The target was the UPF0250 protein S7S_13685 from Alcanivoracaceae, or possibly one domain of it. Its binding site spanned the face of a β-sheet, an adjoining polar loop, a helix and the N-terminal segment.

Target sequence: MTINEHLWEFPHAMTLKVMGATDSPIHDVVVAVLTEHAPEFDPDSDVHVTPSSKGNFVSVNAKVVMQHREQVEAIYAALNASPHVKVVF

The starting binder was a 123-residue nanobody (VHH): QLQLVETGGGLVKPGGSLRLSCVVSGFTVSSQLFAWVRQAPGKELEWVSSIYEAYEFSYYEDSVKGRFTISTDNAKNTLYLQMSSLKPEDTAVYYCARSKGLTPPFLLNLDHWGQGTQVTVSS

Co-folded model of the target and the binder:
């Protein structure tokens, strides 16, 4: 059972949380992926970075409005292709 | 076998506190993404909080920030939700669940669930 079968209804506003090591290029990775796949994404206003509690990791937090399933799949595939992306929430 | 067992629900007055427990078998609680979710009567399931201890992050839904605290005890392989300043709107069945992580099209890919524990907040 999935908790949120309705998450496949579009448009779907969400905050994408992408985690990796503190000194990695993960911010640039997330910005590049979202700039390519989410045309209304603005990296100046839609992204903030939060350090983990012990400082070993960062979460790149990106506001995005997903317009269709293919877009979601493309974004997740591109993020999964990067060795710098450890977790996407 | 993979199991999640919730306890700690009950009846409490507004302003009160409860701590929910979720005993995890089959996985190390620190090495996976876990969530608390809830379902109020007649409502859709709602995400409450998540933790991935190995990556040092905890997250909360806006309406519970400052009132609820998610945590783990690795020695007991147990996930907790400490709830305080409880409101009637927090009345729900609460579930703990494990997420598989990165799976499109998905925010929460919850593949293992507990049976749920009832929390009732009533004056």
């Amino acid at each position: 059972m999935t908790i949120n079968e309705h998450l496949w209804e579009f448009p779907h506003a969400m905050t994408l949380k992408v985690m990796g090591a503190t000194d990695s290029p993960i911010h640039d990775v997330v910005v590049a992926v979202l700039t390519e796949h989410a045309p209304e994404f603005d990296p100046d206003s839609d992204v903030h970075v939060t350090p983990s509690s012990k400082g070993n990791f960062v979460s790149v937090n990106a506001k995005v409005v997903m317009q269709h399933r293919e877009q979601v799949e493309a974004i997740y595939a591109a993020l999964n292709a990067s060795p710098h992306v450890k977790v996407v929430f | 076998q993979l199991q999640l067992v919730e306890t700690g629900g009950g009846l409490v007055k507004p302003g009160g506190s409860l701590r929910l427990s979720c005993v995890v078998s089959g996985f190390t609680v620190s090495s996976q993404l876990f969530a608390w979710v809830r379902q109020a009567p007649g409502k859709e399931l709602e995400w409450v909080s998540s933790i991935y201890e190995a990556y040092e992050f905890s997250y909360y839904e806006d309406s519970v920030k400052g009132r609820f605290t998610i945590s783990t005890d690795n020695a007991k392989n147990t996930l907790y939700l400490q709830m305080s300043s409880l409101k009637p709107e927090d009345t729900a069945v609460y579930y703990c669940a494990r997420s598989k992580g990165l799976t499109p099209p998905f925010l929460l890919n919850l593949d293992h669930w507990g049976q749920g524990t009832q929390v009732t907040v009533s004056s």

All structures and binding effects described here, however plausible, were computed rather than measured. Each design was made from, and compared with, the incumbent, the best design up to that point. Target residues are labelled as such, and all others belong to the binder.

With p.Glu56Gln + p.Gly101Met + p.Leu108Trp on the binder, predicted affinity decreased relative to the starting design. Glu56 in CDR2 had hydrogen-bonded to target Ser52, Asn56 and the Lys54 backbone. In CDR3, Gly101 had grazed target Val88 and Leu108 had rested on target Ile3. The variant could not be placed reliably, so its contacts were unknown.

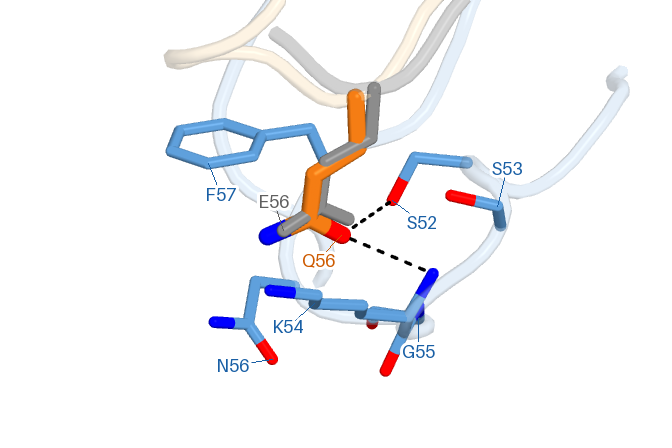
Close-up of p.Glu56Gln beside target Ser52 to Phe57, with the old side chain gray, the new one orange and target residues blue. The close-ups each come from a single predicted structure, whose polar contacts are dashed; the text follows the consensus of the predictions, so the two can differ.

Following p.Ser99His + p.Leu108Asp, modelled affinity increased greatly over the incumbent. In CDR3, His99 brushed target Phe89, where serine had made no stable contact. Asp108 traded leucine's packing against target Ile3 for contact with target Asn4, including a hydrogen bond to its backbone. The binder shifted, bringing Phe57 onto target Val87 and Pro105 onto target Phe89. Better coverage of that hydrophobic strand may have explained the gain, though neither substitution was tested alone. Both were carried forward.

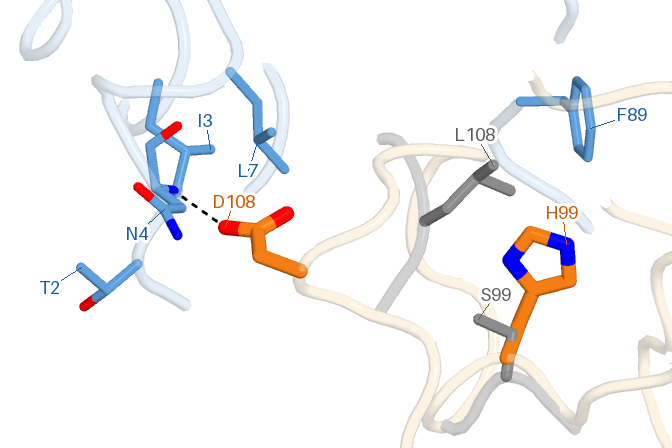
Substitutions p.Leu108Asp + p.Ser99His near target Ile3, Asn4 and Phe89, with the old binder laid onto the new pose.

For p.Glu56Arg + p.Phe57Ile + p.Phe106Asn, computed affinity was far lower than the incumbent's. Phe57 had covered target Met19, Val87 and Phe89, and Phe106 in CDR3 had met target Trp8 and Tyr76. No dependable pose emerged, but reversing the charge beside target Lys54 while removing both aromatic rings was a plausible cause.

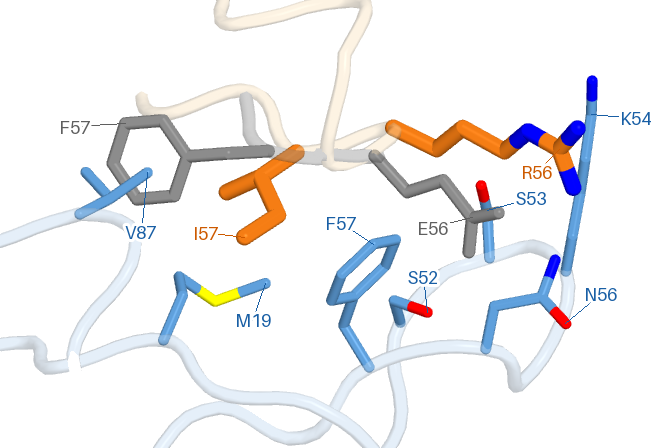
Substitutions p.Glu56Arg + p.Phe57Ile near target Met19, Ser52, Lys54 and Val87.

Here is what p.Ser50Asp + p.Tyr59Val did: it sharply lowered predicted affinity. In CDR2, Tyr59 had lain against target Lys17 and Phe89, whereas the shorter valine made no lasting contact in the shifted pose. Asp50 kept serine's contact with target Phe89, putting a charge beside a hydrophobic ring, which may have added to the cost.

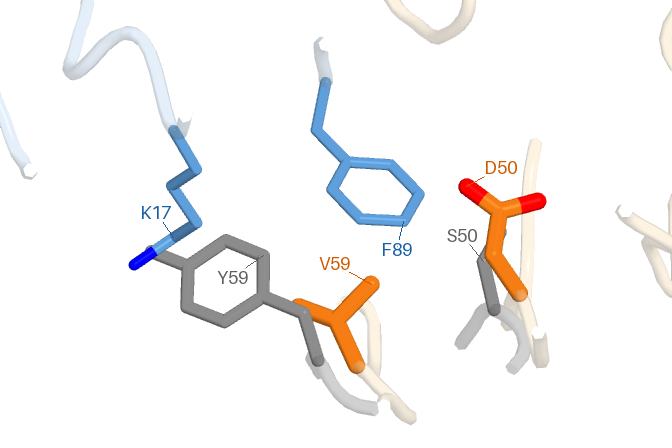
Substitutions p.Tyr59Val + p.Ser50Asp with target Lys17 and Phe89.

The pair p.Glu56Gln + p.Thr103Ile was a large predicted loss for binding. Thr103 in CDR3 had touched target Met1, and Glu56 had held the target's polar loop, but the variant gave no trustworthy pose. Glutamine has glutamate's shape without its charge, so this second loss involving it suggested that the carboxylate mattered.

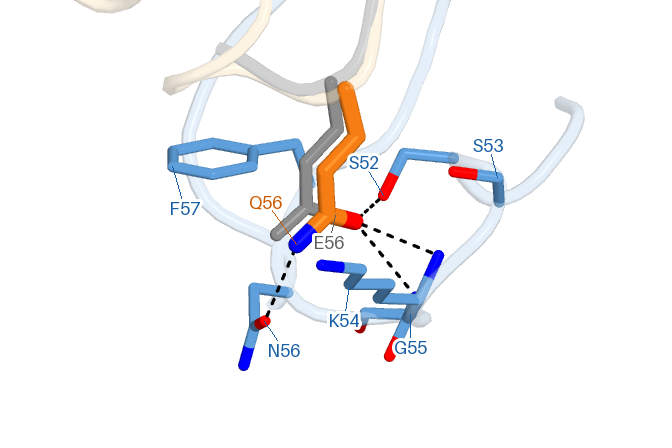
Substitution p.Glu56Gln beside target Ser52 to Phe57.

On the model's reading, p.Glu56Gly + p.Leu102Asn + p.Pro105Gly was a loss for binding. Gly56 offered only a backbone hydrogen bond with target Ser53, and Gly105 left target Phe89 to graze target Trp8. Asn102 hydrogen-bonded to target Asn80, which leucine had only skimmed, and to the backbone of target Val88. Those bonds apparently could not compensate in a pose that also drew Phe57 off target Val87 and Phe89.

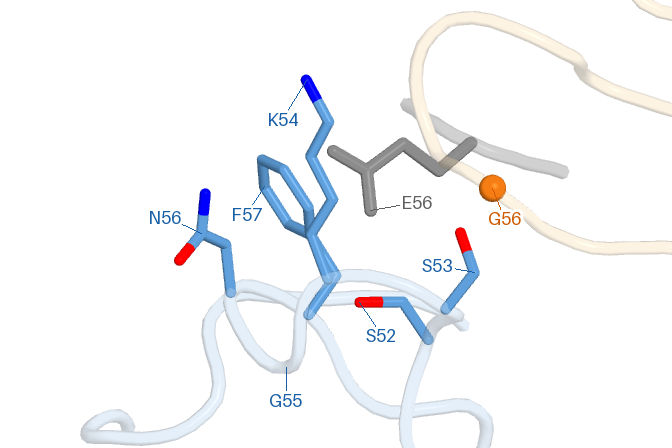
Substitution p.Glu56Gly beside target Ser52 to Phe57.

With p.Phe106Leu + p.Asp108Arg, expected affinity decreased relative to the incumbent. Leu106 kept target Trp8 but exchanged target Tyr76 for target Glu5, with which Arg108 formed a salt bridge after leaving target Asn4. As the binder moved, Tyr52 and Phe57 both lost target Val87, so the new charge pair may have come at the expense of packing on the sheet.

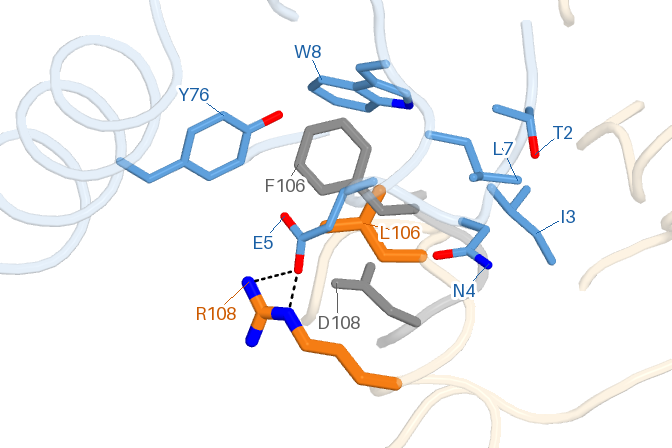
Substitutions p.Asp108Arg + p.Phe106Leu near target Asn4, Glu5, Trp8 and Tyr76.

Following p.Tyr55Trp + p.Leu107Tyr, modelled affinity fell far below the incumbent's. Tyr55 in CDR2 had nestled against target Phe57, Lys86 and Val87, while Leu107 in CDR3 had scarcely reached target Leu7. The bulkier replacements may not have fitted, but there was no reliable pose to show it.

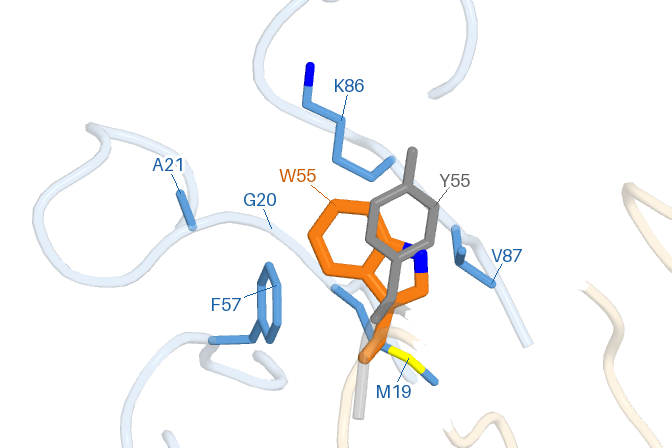
Substitution p.Tyr55Trp near target Met19, Phe57, Lys86 and Val87.

For p.Tyr55Arg + p.Leu102Thr + p.Phe106Pro, predicted affinity was much lower than the incumbent's. Arg55 retained target Phe57 but lost target Lys86 and Val87, perhaps because a positive charge suited the lysine's surroundings poorly. Thr102, like leucine, made only glancing contact, and Pro106 met target Phe89 in place of target Trp8 and Tyr76.

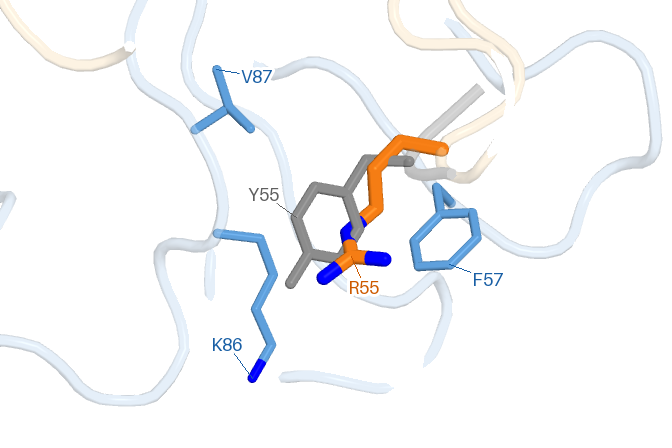
Substitution p.Tyr55Arg with target Phe57, Lys86 and Val87.

What p.Pro104Thr + p.Leu107Tyr did was to cut computed affinity steeply. Pro104 in CDR3 had packed against target Met1 and Tyr76, whereas the more polar threonine only brushed the tyrosine. Tyr107 reached target Trp8, but the binder shifted and Phe57 lost target Val87 and Phe89, probably a poor exchange.

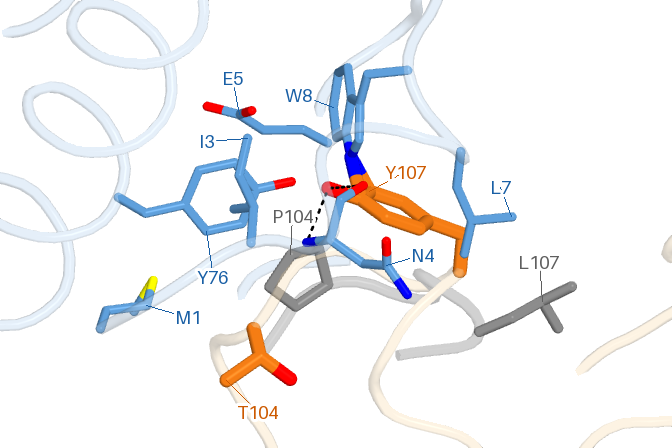
Substitutions p.Leu107Tyr + p.Pro104Thr near target Met1, Leu7, Trp8 and Tyr76.

The pair p.Glu56Tyr + p.Phe106Trp was a large loss for predicted binding. Tyr56 still lay along the target's polar loop but made none of glutamate's hydrogen bonds. In an altered pose, Trp106 left target Tyr76 and spread across target Leu7, Trp8, Arg69, Val72 and Glu73. Broader aromatic packing seemed unable to replace the polar anchor.

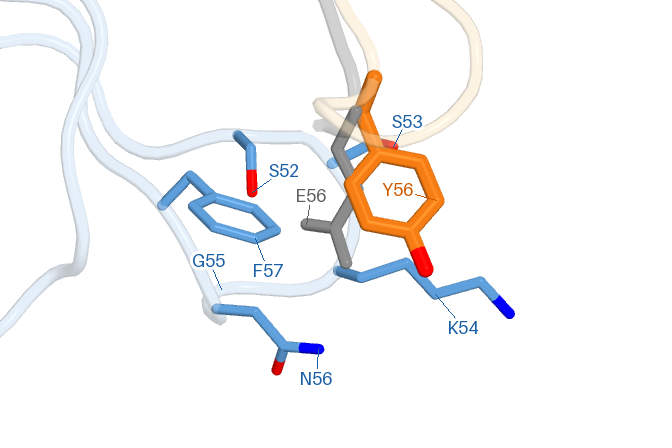
Substitution p.Glu56Tyr beside target Ser52 to Phe57.

Judged by the prediction, p.Leu102Met + p.Pro104Glu + p.Asp108Thr was a heavy loss for binding. Met102 gained target Val87, and Thr108 touched target Asn4 and Leu7 without aspartate's hydrogen bond. Glu104 hardly reached target Tyr76, suggesting that a charge was a poor replacement for proline's nonpolar ring. Phe57 again slid off target Val87 and Phe89.

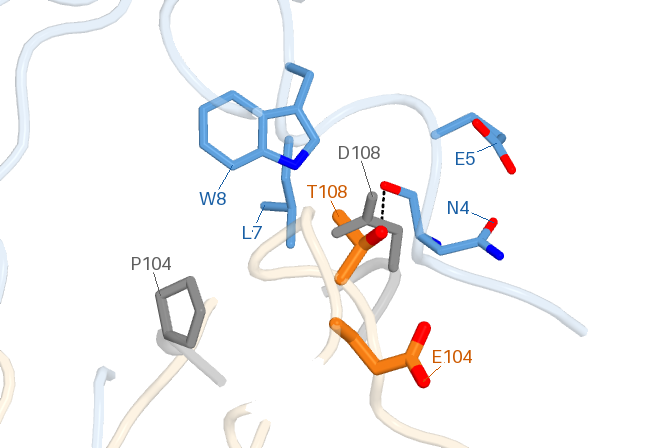
Substitutions p.Asp108Thr + p.Pro104Glu with target Asn4, Glu5, Leu7 and Trp8, the old binder laid onto the new pose.

With p.Pro104Ala + p.Pro105Val + p.Asp108Ser, predicted affinity roughly matched that of the incumbent, which stayed in place. The pose shifted, and Ala104 gave up target Met1 and Tyr76 for packing on target Phe89 and a backbone hydrogen bond with target Val88. Val105 preserved the contact with target Phe89, while Ser108 hydrogen-bonded to target Glu5 instead of target Asn4. These exchanges appeared to balance.

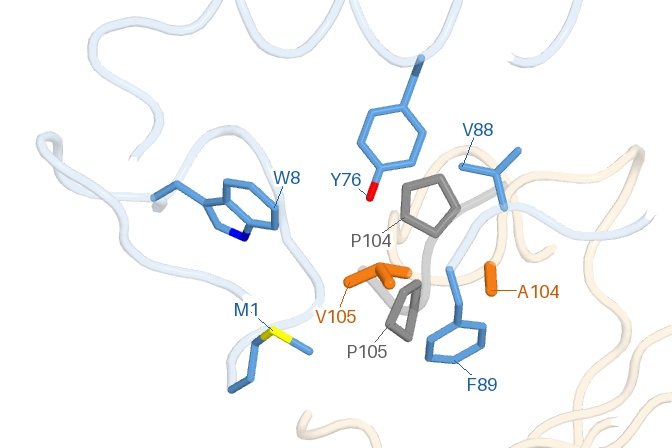
Substitutions p.Pro104Ala + p.Pro105Val near target Tyr76, Val88 and Phe89.

Following p.Pro105Ala + p.Asn109Gly, computed affinity decreased against the incumbent. Ala105 sat on target Trp8 instead of target Phe89, which framework Trp47 and CDR2 Ser50 also lost as the binder moved. Position 109 made no stable contact in either form. Uncovering target Phe89 was a likely cost, and a more flexible CDR3 may have contributed.

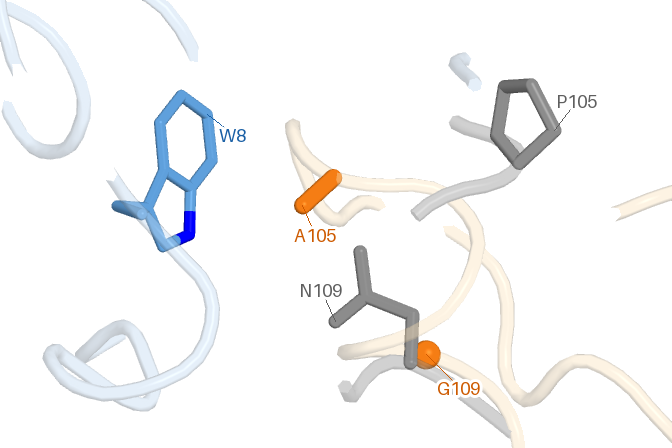
Substitutions p.Pro105Ala + p.Asn109Gly with target Trp8, the old binder laid onto the new pose.

For p.His99Tyr + p.Pro104Trp + p.Asp108Ala, modelled affinity was far lower than the incumbent's. Tyr99 settled more fully on target Phe89 and Trp104 met target Met14 and Tyr76, while Ala108 lost target Asn4. The binder also shifted Phe57 away from target Val87 and Phe89, possibly to make room for the tryptophan.

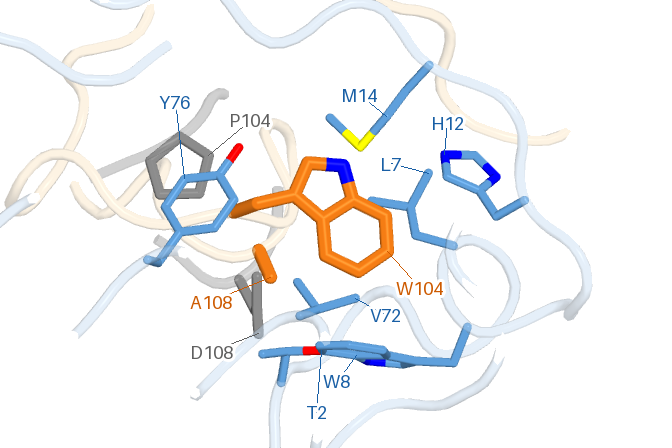
Substitutions p.Pro104Trp + p.Asp108Ala near target Trp8, Met14, Val72 and Tyr76.

The effect of p.Tyr55Ala + p.Phe106His + p.Leu107Val was to lower predicted affinity. Ala55 only skimmed target Met19, Phe57, Lys86 and Val87, presumably being too small to stand in for tyrosine. His106 touched target Leu7 instead of target Trp8 and Tyr76, Val107 found no steady partner, and Asp108 lost target Asn4.

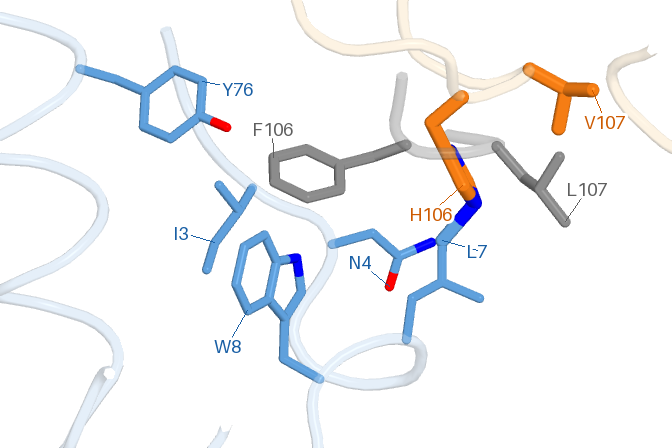
Substitutions p.Phe106His + p.Leu107Val near target Leu7, Trp8 and Tyr76.

The combination p.Tyr59Met + p.His99Tyr + p.Phe106Leu was predicted to be about neutral for binding and was not carried forward. Met59 kept target Lys17 and Phe89, suggesting that reach mattered more there than an aromatic ring. Tyr99 packed against target Phe89, and Leu106 kept target Trp8 but not target Tyr76. Asp108 lost its hold on target Asn4 without an evident net cost.

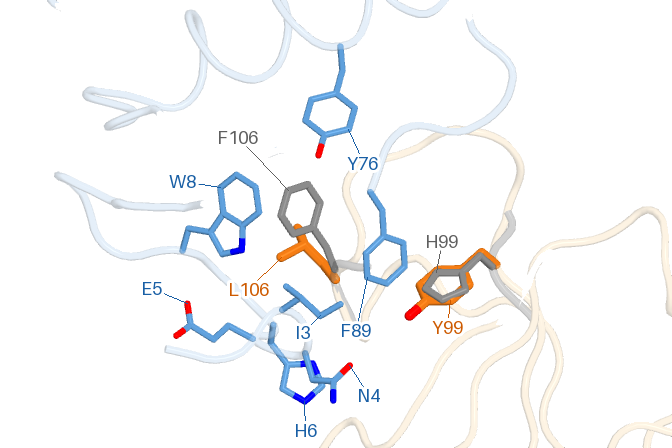
Substitutions p.Phe106Leu + p.His99Tyr near target Trp8, Tyr76 and Phe89.

As modelled, p.Leu102Asn + p.Pro104Leu + p.Phe106Asp was a gain for binding. Leu104 kept target Tyr76 and exchanged target Met1 for target Val72, a turn away on the same helix as the tyrosine. Asn102, like leucine, grazed target Asn80, and Asp106 replaced aromatic packing with faint contact along the target's N-terminal segment. Asp108 lost its hydrogen bond. Leucine's hydrophobic fit on the helix was a plausible benefit, but no design isolated it. All three substitutions were kept.

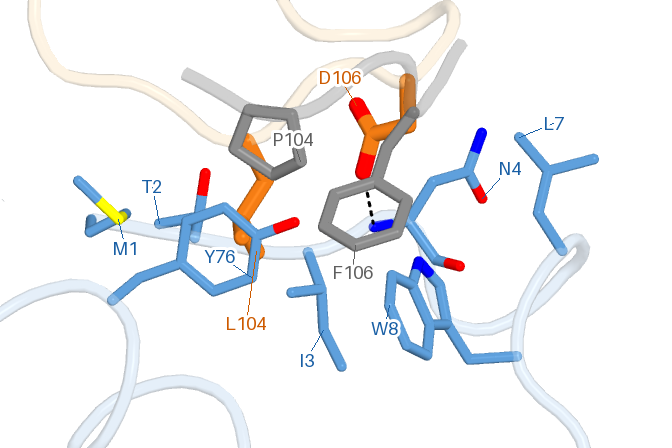
Substitutions p.Pro104Leu + p.Phe106Asp near target Met1, Leu7, Trp8 and Tyr76.

The best design overall carried p.Ser99His + p.Leu102Asn + p.Pro104Leu + p.Phe106Asp + p.Leu108Asp. It was predicted to bind far better than the start, with moderate confidence in its modelled interface.

Final sequence: QLQLVETGGGLVKPGGSLRLSCVVSGFTVSSQLFAWVRQAPGKELEWVSSIYEAYEFSYYEDSVKGRFTISTDNAKNTLYLQMSSLKPEDTAVYYCARHKGNTLPDLDNLDHWGQGTQVTVSS

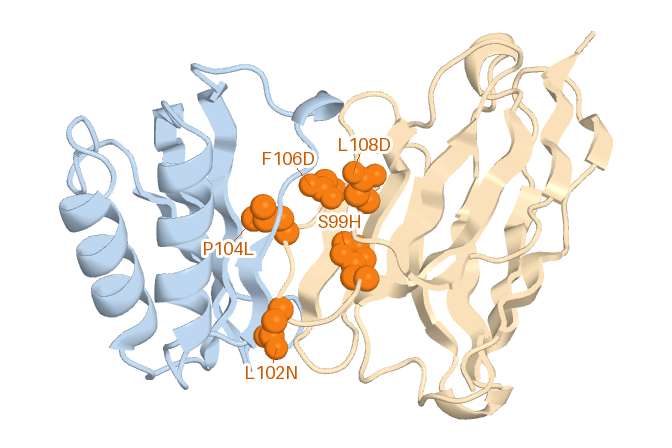
The whole final complex, with the target pale blue, the binder pale orange and side chains that differ from the start as orange spheres.

Because substitutions always came in groups, the preferences of single positions remained inferences. Overall, the predictions favored a binder that covered the sheet around target Val87 and Phe89. Trp47, Ser50, Phe57, Tyr59, His99 and Pro105 surrounded target Phe89, while Tyr52, Tyr55 and Phe57 covered target Val87. In CDR2, the preferred residues were glutamate at 56 to hydrogen-bond with the polar loop, tyrosine at 55, phenylalanine at 57, and a side chain at 59 long enough to reach target Lys17 and Phe89, such as tyrosine or methionine.

In CDR3, the predictions favored a nonpolar residue of modest size at 104, with leucine against target Val72 and Tyr76 in the best design, and proline or valine at 105. Positions 102, 106 and 108 could be polar, and neither an aromatic ring at 106 nor the hydrogen bond from 108 appeared essential. The changes to avoid were replacing Tyr55 or Glu56, putting a polar or very bulky residue at 104, and adding peripheral contacts while pulling the binder's Phe57 off target Val87 and Phe89.